An exposed aspartate on a helix, with a second acid one turn further along, is the most distinctive feature of this site. It belongs to a helix-turn-helix transcriptional regulator from Bacillus, and the binder is a nanobody of 113 residues. All structures and outcomes below were computed by a prediction model, not measured, and real binding may differ.

Target sequence: MEEKSTSRLEDERRKKGLKLKDVAKDLGIVPQLLNAIEKNRRSVSSQLALKIANYYSKPVEYFFMATRFETRSSKNE

Starting nanobody: DVQLQASGGGSVQAGGSLRLSCVASQNISSFNAMGWYRQVPGSQRERVALIIGDIPDYAGSVEGRFTISRDNAKNSIYLQMNNLKPEDSAVYYCRARSSREYWGQGTQVTVSS

Backbone model:
């Protein structure tokens, strides 16, 4: 039997009936990048991870593992 | 079905300000994204500002001049437009995304030099 592992991110998008290209457009990234993130082929910046988590109304740790925390810059970018 | 009602457009001199409002017929926290697009005749609609949760995202041409905000209690989003330029003249459309994409009627913004 083949076993197919999907990320929580891909599962959430499909559960909500959202198309990859539409989500990528809303996030301001190309569909190929979102697909790579969903397939665990590319890491995600903290900024994009937060945007994705907010898109689905989930905490960041639901989709992404945090490996460390650093004090954020006082500049807001 | 979801209804989006946009308002607040008008005519203003360059350097002036306008505030657009968009009221949704349902709880806006249920949308994955909401925002504003604009269109001039003969062109495609272009994104102006998007809000995803509490995170705004702006087109480069408006960053620093426009501010998008959300008021869940009033089921509304807003676009505060400051230091308006003639190139900001367009029909502005409110948009919301869930499994479907919803558009409000446009509101005209006209900026005179």
């Amino acid at each position: 039997m083949e076993e197919k592992s999907t990320s929580r991110l891909e599962d959430e998008r499909r559960k909500k009936g959202l198309k990859l290209k539409d989500v990528a457009k809303d996030l301001g990234i190309v569909p190929q990048l979102l697909n790579a993130i969903e397939k665990n082929r590319r890491s995600v910046s903290s900024q994009l991870a937060l945007k994705i988590a907010n898109y689905y109304s989930k905490p960041v740790e639901y989709f992404f593992m945090a490996t460390r925390f650093e004090t954020r810059s006082s500049k807001n970018e | 079905d979801v209804q989006l009602q946009a308002s607040g457009g008008g005519s203003v001199q360059a350097g002036g300000s306008l505030r657009l409002s968009c009221v949704a017929s349902q709880n806006i926290s249920s949308f994955n994204a909401m925002g504003w697009y604009r269109q001039v005749p003969g062109s495609q609609r272009e994104r102006v500002a998007l809000i995803i949760g509490d995170i705004p995202d702006y087109a480069g041409s408006v960053e620093g001049r426009f501010t998008i905000s959300r008021d869940n209690a009033k089921n509304s989003i807003y676009l505060q437009m400051n230091n308006l330029k003639p190139e900001d003249s367009a029909v502005y459309y409110c948009r919301a995304r869930s499994s479907r994409e919803y558009w409000g009627q446009g509101t005209q913004v006209t900026v005179s030099s």

Residues are numbered sequentially along each chain, not by an antibody scheme. The two acids are target D22 and D26. Beside them lie a loop (target G17, L18 and K19) and a second helix carrying target L50, K51, N54 and Y55.

In the starting model, the third binding loop (CDR3) faced the acids: binder R95 formed a salt bridge with target D26, and binder R97 paired with both D22 and D26 while resting against L18. The second loop (CDR2) covered the other helix. Its I52 and I55 lay on target K51 and N54, with I52 also reaching Y55 and I55 reaching L50. Binder L50 touched target D26, and binder D57 paired with target K51. In CDR1, the side chain of binder N32 hydrogen-bonded to the backbone of target Y55 and lay against that residue.

## Step 1: S29F, I55T and S98G

The replacements S29F (CDR1), I55T (CDR2) and S98G (CDR3) together gave a large predicted loss, and the incumbent stayed. I55 had rested on target L50, K51 and N54, while S29 and S98 made only slight contacts, with S57 and L18. The model could not place the variant reliably, so its new contacts are unknown. Threonine is more polar than isoleucine and may have suited the greasy part of this surface less, but the three changes cannot be separated.

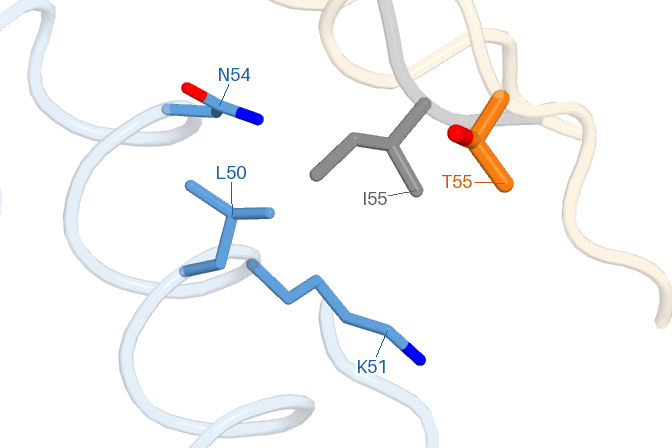
Close-up of I55T, with the old side chain in gray, the new one in orange and target residues L50, K51 and N54 in blue. The close-ups each come from a single predicted structure, whose polar contacts are dashed; the text goes by what most predictions agree on, which may be fewer bonds.

## Step 2: N32W, D54L and I55Q

With N32W in CDR1 and D54L and I55Q in CDR2, the design was a far poorer predicted binder and was not carried forward. N32 had held the backbone of target Y55, I55 had covered L50, K51 and N54, and D54 had only brushed target N54. No trustworthy placement came back. Tryptophan is much larger than asparagine and may have been hard to fit beside Y55, though either other replacement could be responsible.

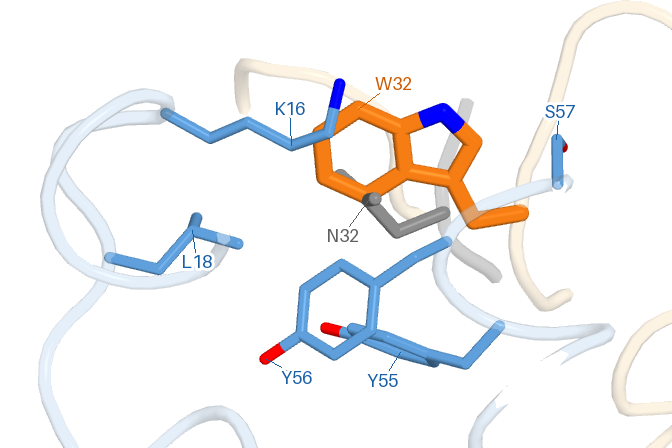
Close-up of N32W near target residues K16, L18, Y55, Y56 and S57.

## Step 3: S99D

S99D, a single replacement in CDR3, brought a plain predicted loss, so the incumbent was kept. S99 had lightly touched target K16, G17 and L18. Aspartate put a negative charge near a lysine, which might have been expected to help. The variant's position was too uncertain to show why it did not.

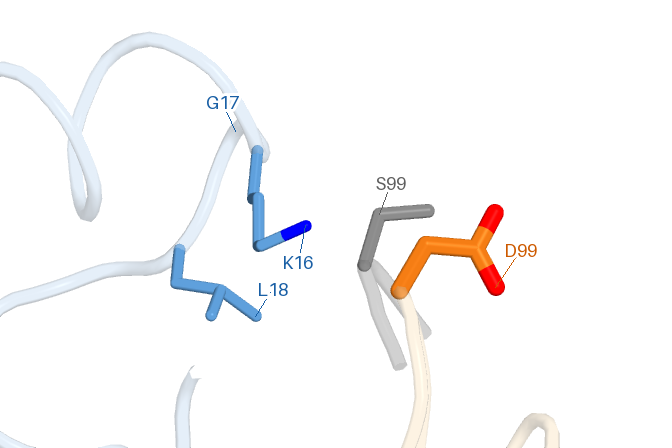
Close-up of S99D near target residues K16, G17 and L18.

## Step 4: S29N

S29N, in CDR1, left the prediction essentially unchanged, and the incumbent was retained. Serine and asparagine alike made only a glancing contact with target S57. Both are polar, and the position probably sits too far out to matter much for this exchange.

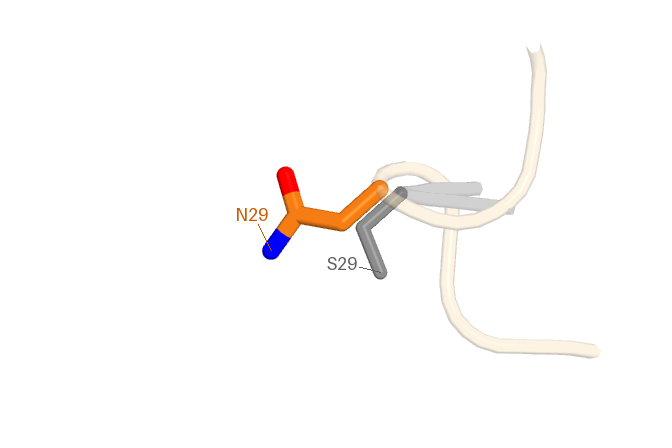
Close-up of S29N, where no target residue is close enough to be drawn.

## Step 5: A33V, D57T and S99N

Combining A33V (CDR1), D57T (CDR2) and S99N (CDR3) produced a plain predicted loss, and the incumbent stood. A33 had lightly met target D26 and Y55, D57 had paired with K51, and S99 had skimmed the loop at K16 to L18. Threonine carries no charge and so cannot form the salt bridge with K51. Whether that caused the loss is unclear, because three positions changed and the new pose was unreliable.

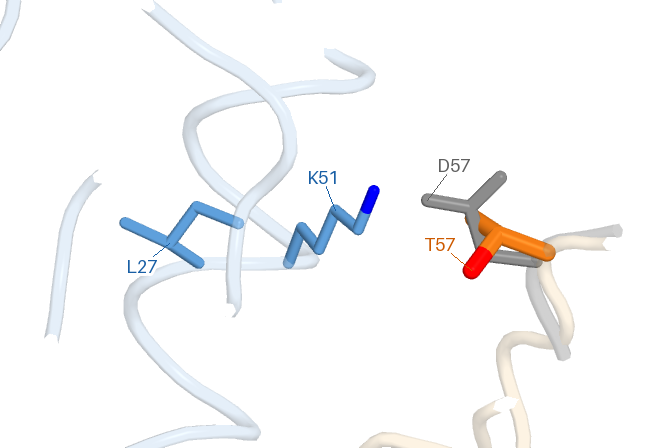
Close-up of D57T near target residues L27 and K51.

## Step 6: R100P

R100P, in CDR3, gave a plain predicted gain and became the new incumbent. Neither arginine nor proline made a lasting contact with the target. The visible change was next door, where the side chain of binder S99 now hydrogen-bonded to the backbone of target G17. The benefit therefore appears to be indirect, perhaps through that neighbor.

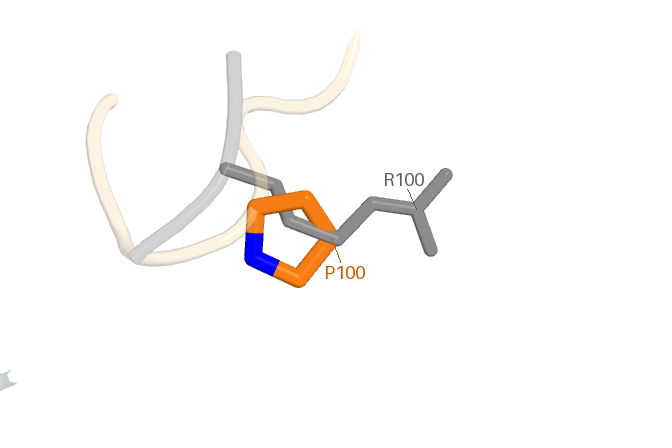
Close-up of R100P, where no target residue is close enough to be drawn.

## Step 7: N32P, S98G and S99N

N32P in CDR1, with S98G and S99N in CDR3, was a better predicted binder and replaced the incumbent. P32 still lay against target Y55 but gave up the hydrogen bond that N32 had made to its backbone. N99 kept the side-chain hydrogen bond to the backbone of G17, and G98 still grazed L18. Elsewhere, binder A33 settled against target D26, while R97 lost some of its contact there. The gain belongs to the set, since nothing here separated the three.

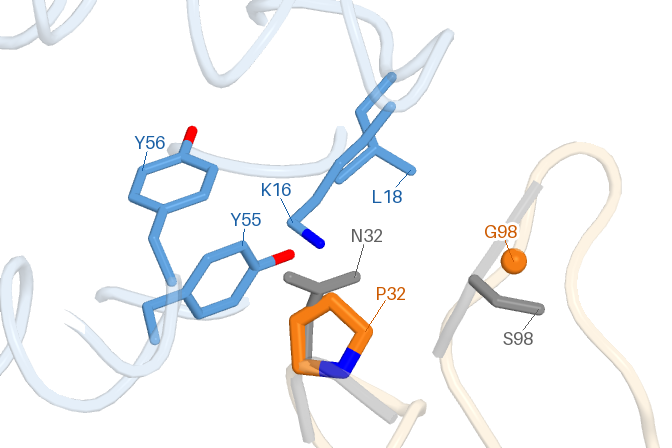
Close-up of N32P and S98G near target residues K16, L18, Y55 and Y56.

## Step 8: P32R, D54N and N99H

The trio P32R (CDR1), D54N (CDR2) and N99H (CDR3) caused a large predicted loss and was dropped. In the incumbent, P32 rested on target Y55, D54 touched target N54 slightly, and N99 held the backbone of G17. The variant had no dependable pose. Arginine is far bulkier than proline and may have crowded Y55, but the blame cannot be assigned.

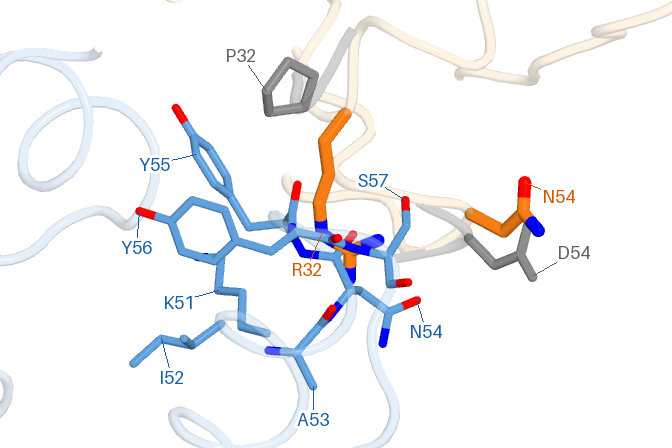
Close-up of P32R and D54N, laid onto the earlier design's pose, near target residues K51, I52, A53, N54, Y55, Y56 and S57.

## Step 9: M34V

M34V alone, in CDR1, made a far poorer predicted binder, and the incumbent remained. Neither side chain had a stable contact with the target, so the effect was indirect. Binder L50 came away from target D26, and binder I52 from target N54. Binder E101 also ended up near target D22, where two negative charges would be expected to repel.

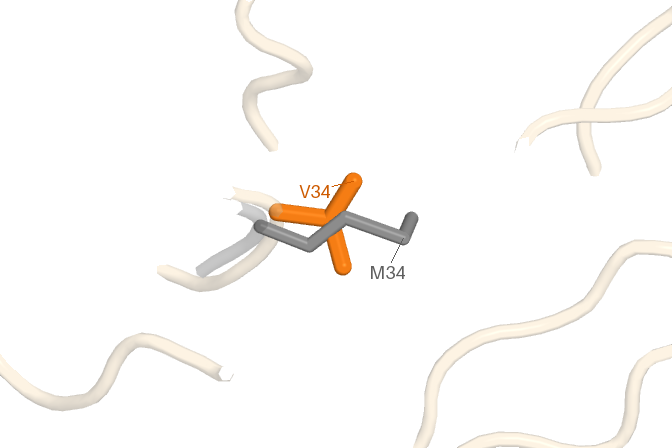
Close-up of M34V, where no target residue is close enough to be drawn.

## Step 10: G53S, R95N and N99T

G53S in CDR2, together with R95N and N99T in CDR3, resulted in a large predicted loss, leaving the incumbent in place. R95 had paired with target D26, N99 had held the backbone of G17, and G53 had just reached target N54. Asparagine has no charge with which to answer D26, a likely handicap. With no reliable pose and three changes, that remains a suspicion.

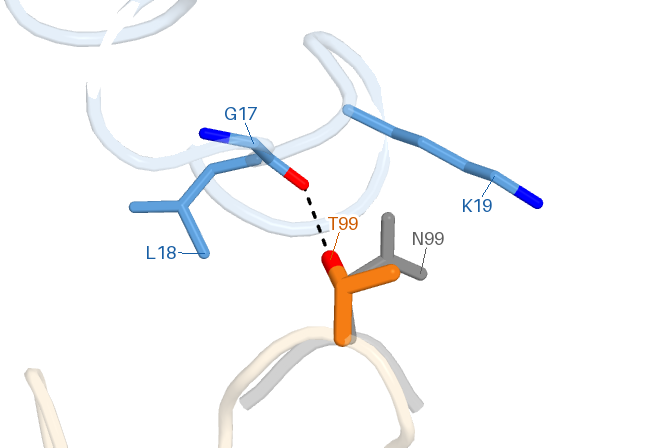
Close-up of N99T near target residues G17, L18 and K19.

## Step 11: G53S

G53S by itself, in CDR2, also carried a large predicted loss, and the incumbent was unchanged. The new serine did gain a side-chain hydrogen bond to the backbone of target N54. Around it, however, binder I52 lost its contact with K51, I55 lost N54, and D57 lost its salt bridge with K51. Serine is larger than glycine, and the extra bulk may have disturbed its neighbors.

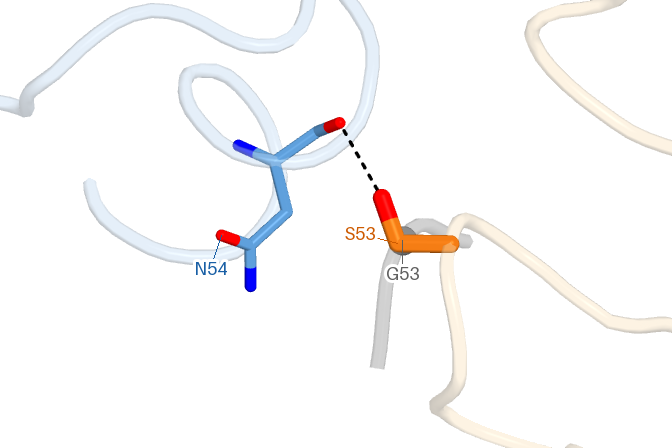
Close-up of G53S near target residue N54.

## Step 12: P32D

Replacing P32 with aspartate in CDR1 gave a far poorer predicted binder, which was not adopted. P32 had rested on target Y55, and aspartate brought a small, charged group to that aromatic surface. The polarity may have been unwelcome there, but no confident placement was available to test the idea.

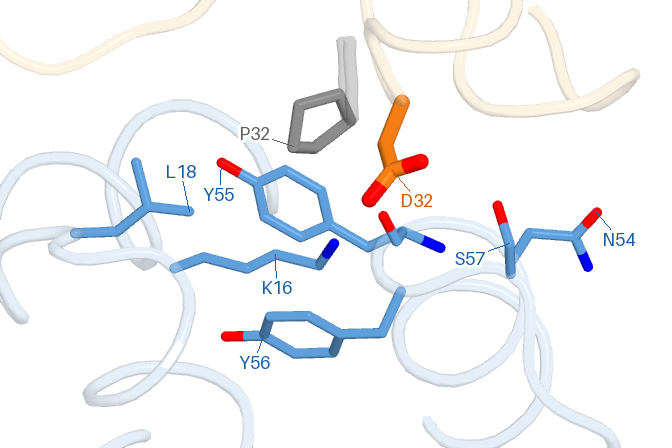
Close-up of P32D, laid onto the earlier design's pose, near target residues K16, L18, N54, Y55, Y56 and S57.

## Step 13: P32N

P32N, which put back the starting residue at this CDR1 position, led to a large predicted loss, so the incumbent held. N32 recovered its side-chain hydrogen bond to the backbone of target Y55 and still lay against that residue. In exchange, binder A33 lost target D26 and R97 lost L18. The extra hydrogen bond evidently did not make up the difference in the model, and the contacts do not fully explain why.

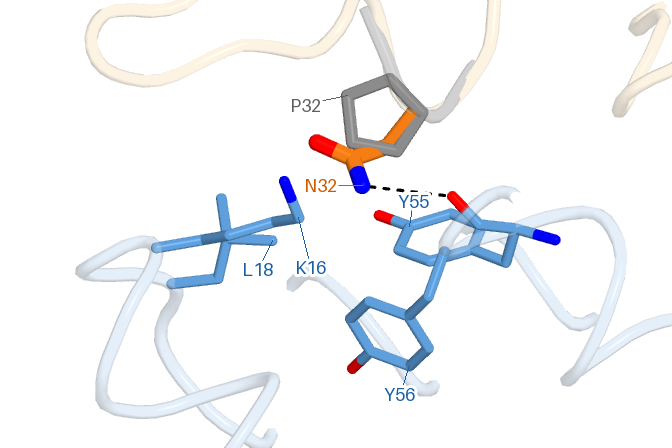
Close-up of P32N near target residues K16, L18, Y55 and Y56.

## Step 14: P32I

P32I, again in CDR1, was a far poorer predicted binder, and the incumbent was kept. Isoleucine is nonpolar, as proline is, so a greasy side chain facing target Y55 was apparently not enough. The variant's pose was too uncertain to say more.

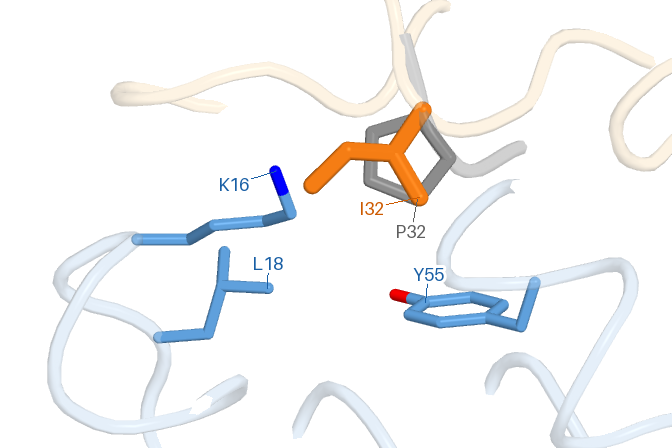
Close-up of P32I near target residues K16, L18 and Y55.

## Step 15: M34V, D54E and P56L

M34V in CDR1, joined by D54E and P56L in CDR2, yielded a plain predicted gain and became the incumbent. The backbone of E54 now hydrogen-bonded to target N54, where D54 had made only a passing contact. Neither V34 nor L56 touched the target steadily, and binder L50 loosened from D26. M34V alone had been a large predicted loss on this same background, so the CDR2 pair must have offset it. Which of the two did so is unknown.

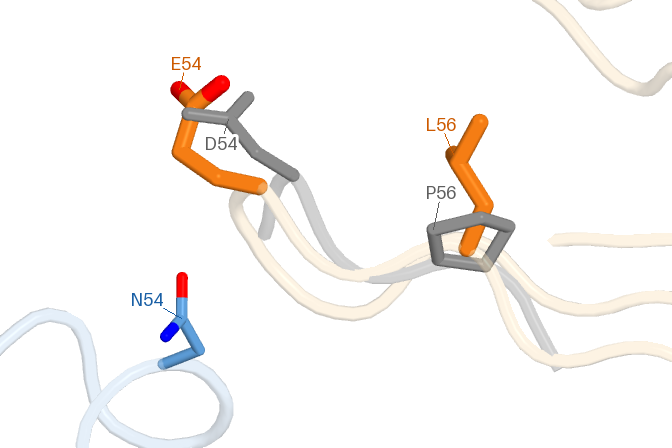
Close-up of D54E and P56L near target residue N54.

## Step 16: P32N, E54G and N99S

P32N (CDR1), E54G (CDR2) and N99S (CDR3) together caused a large predicted loss and were rejected. The residues they replaced had touched target Y55, hydrogen-bonded to N54, and held the backbone of G17, respectively. No firm pose emerged. P32N alone had already been costly on the previous background, so it may have contributed here.

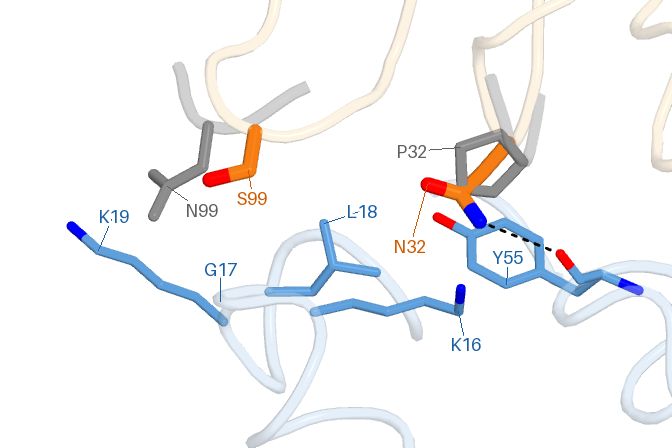
Close-up of P32N and N99S near target residues K16, G17, L18, K19 and Y55.

## Step 17: D57T

D57T, now tested alone in CDR2, made no real difference to the prediction, and the incumbent was retained. D57 had formed a salt bridge with target K51, and uncharged T57 merely skimmed that lysine. In this background, the salt bridge seems to have added little.

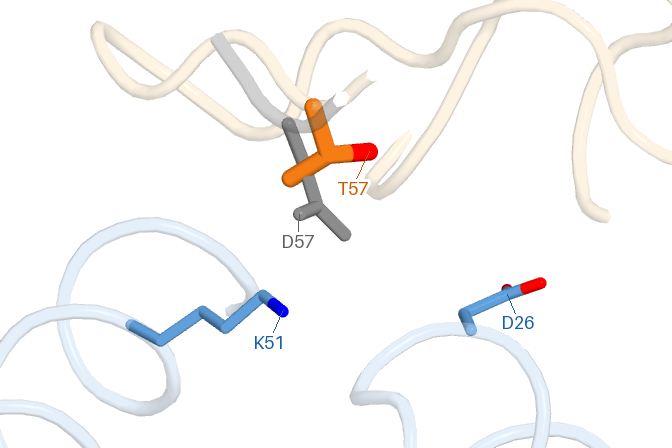
Close-up of D57T near target residues D26 and K51.

## Step 18: I52H, G53T and R97Y

I52H and G53T in CDR2, with R97Y in CDR3, brought a large predicted loss, and the incumbent stayed. I52 had covered target N54 and Y55. R97 had paired with D22 and D26, hydrogen-bonded to the backbone of D22 and rested on L18. Tyrosine has no positive charge for the two acids, which probably hurt, though the contributions cannot be divided and the pose was unclear.

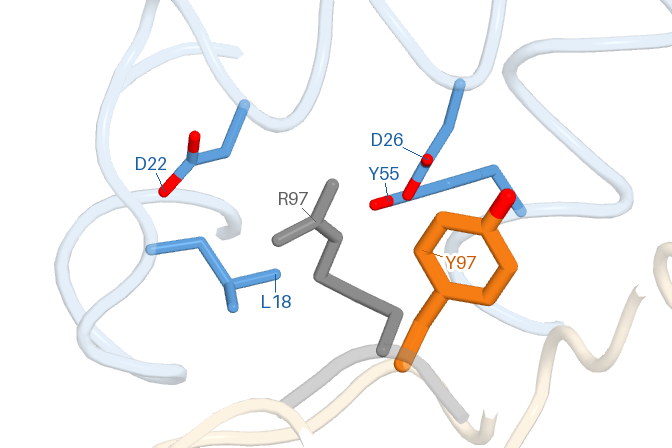
Close-up of R97Y, laid onto the earlier design's pose, near target residues L18, D22, D26 and Y55.

## Step 19: P32E, L50H and R95M

P32E (CDR1), L50H (CDR2) and R95M (CDR3) made a far poorer predicted binder, and the incumbent was left as it was. P32 had lain on target Y55, binder L50 had slightly touched D26, and R95 had formed a salt bridge with D26. Methionine cannot supply that charge, a plausible part of the loss, but the model offered no reliable view of the variant.

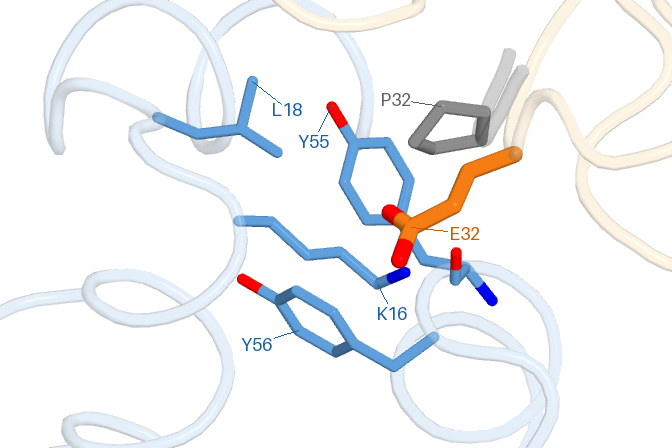
Close-up of P32E, laid onto the earlier design's pose, near target residues K16, L18, Y55 and Y56.

## Final design

The overall best was the incumbent from step 15, a large predicted gain over the start. It carried N32P, M34V, D54E, P56L, S98G, S99N and R100P.

Final nanobody: DVQLQASGGGSVQAGGSLRLSCVASQNISSFPAVGWYRQVPGSQRERVALIIGEILDYAGSVEGRFTISRDNAKNSIYLQMNNLKPEDSAVYYCRARGNPEYWGQGTQVTVSS

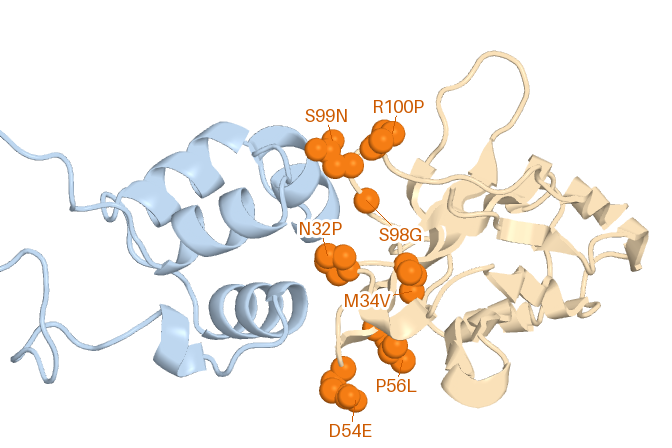
The whole final complex, with the target in pale blue, the binder in pale orange and the side chains that differ from the start as orange spheres.

## What this target wants from a binder

The predictions favor positive charge in CDR3 opposite target D22 and D26. Binder R95 and R97 supplied it, and every set that removed either one fared far worse, although neither was tested alone. Beside them, position 99 favors a small polar side chain that can hold the backbone of target G17. Asparagine served in the final design, and S99D was a predicted loss by itself.

Over the second helix, the predictions favor nonpolar side chains at binder I52 and I55. Their polar replacements fell only within losing sets, so this lesson is tentative. Glycine at position 53 has firmer support, because serine alone was costly despite a new hydrogen bond. Charge at position 57 appears optional.

Proline at position 32, against target Y55, has the clearest support in CDR1: asparagine, aspartate and isoleucine each caused a large predicted loss when they alone replaced it. Neither polarity nor greasiness accounts for all three.

Residues away from the target also mattered. R100P helped alone, while M34V was harmful alone yet acceptable alongside D54E and P56L. The predictions therefore favor keeping the arginines, the glycine and the proline, avoiding the exchange of several contact residues at once, and not counting one new hydrogen bond as a gain if neighboring contacts are lost.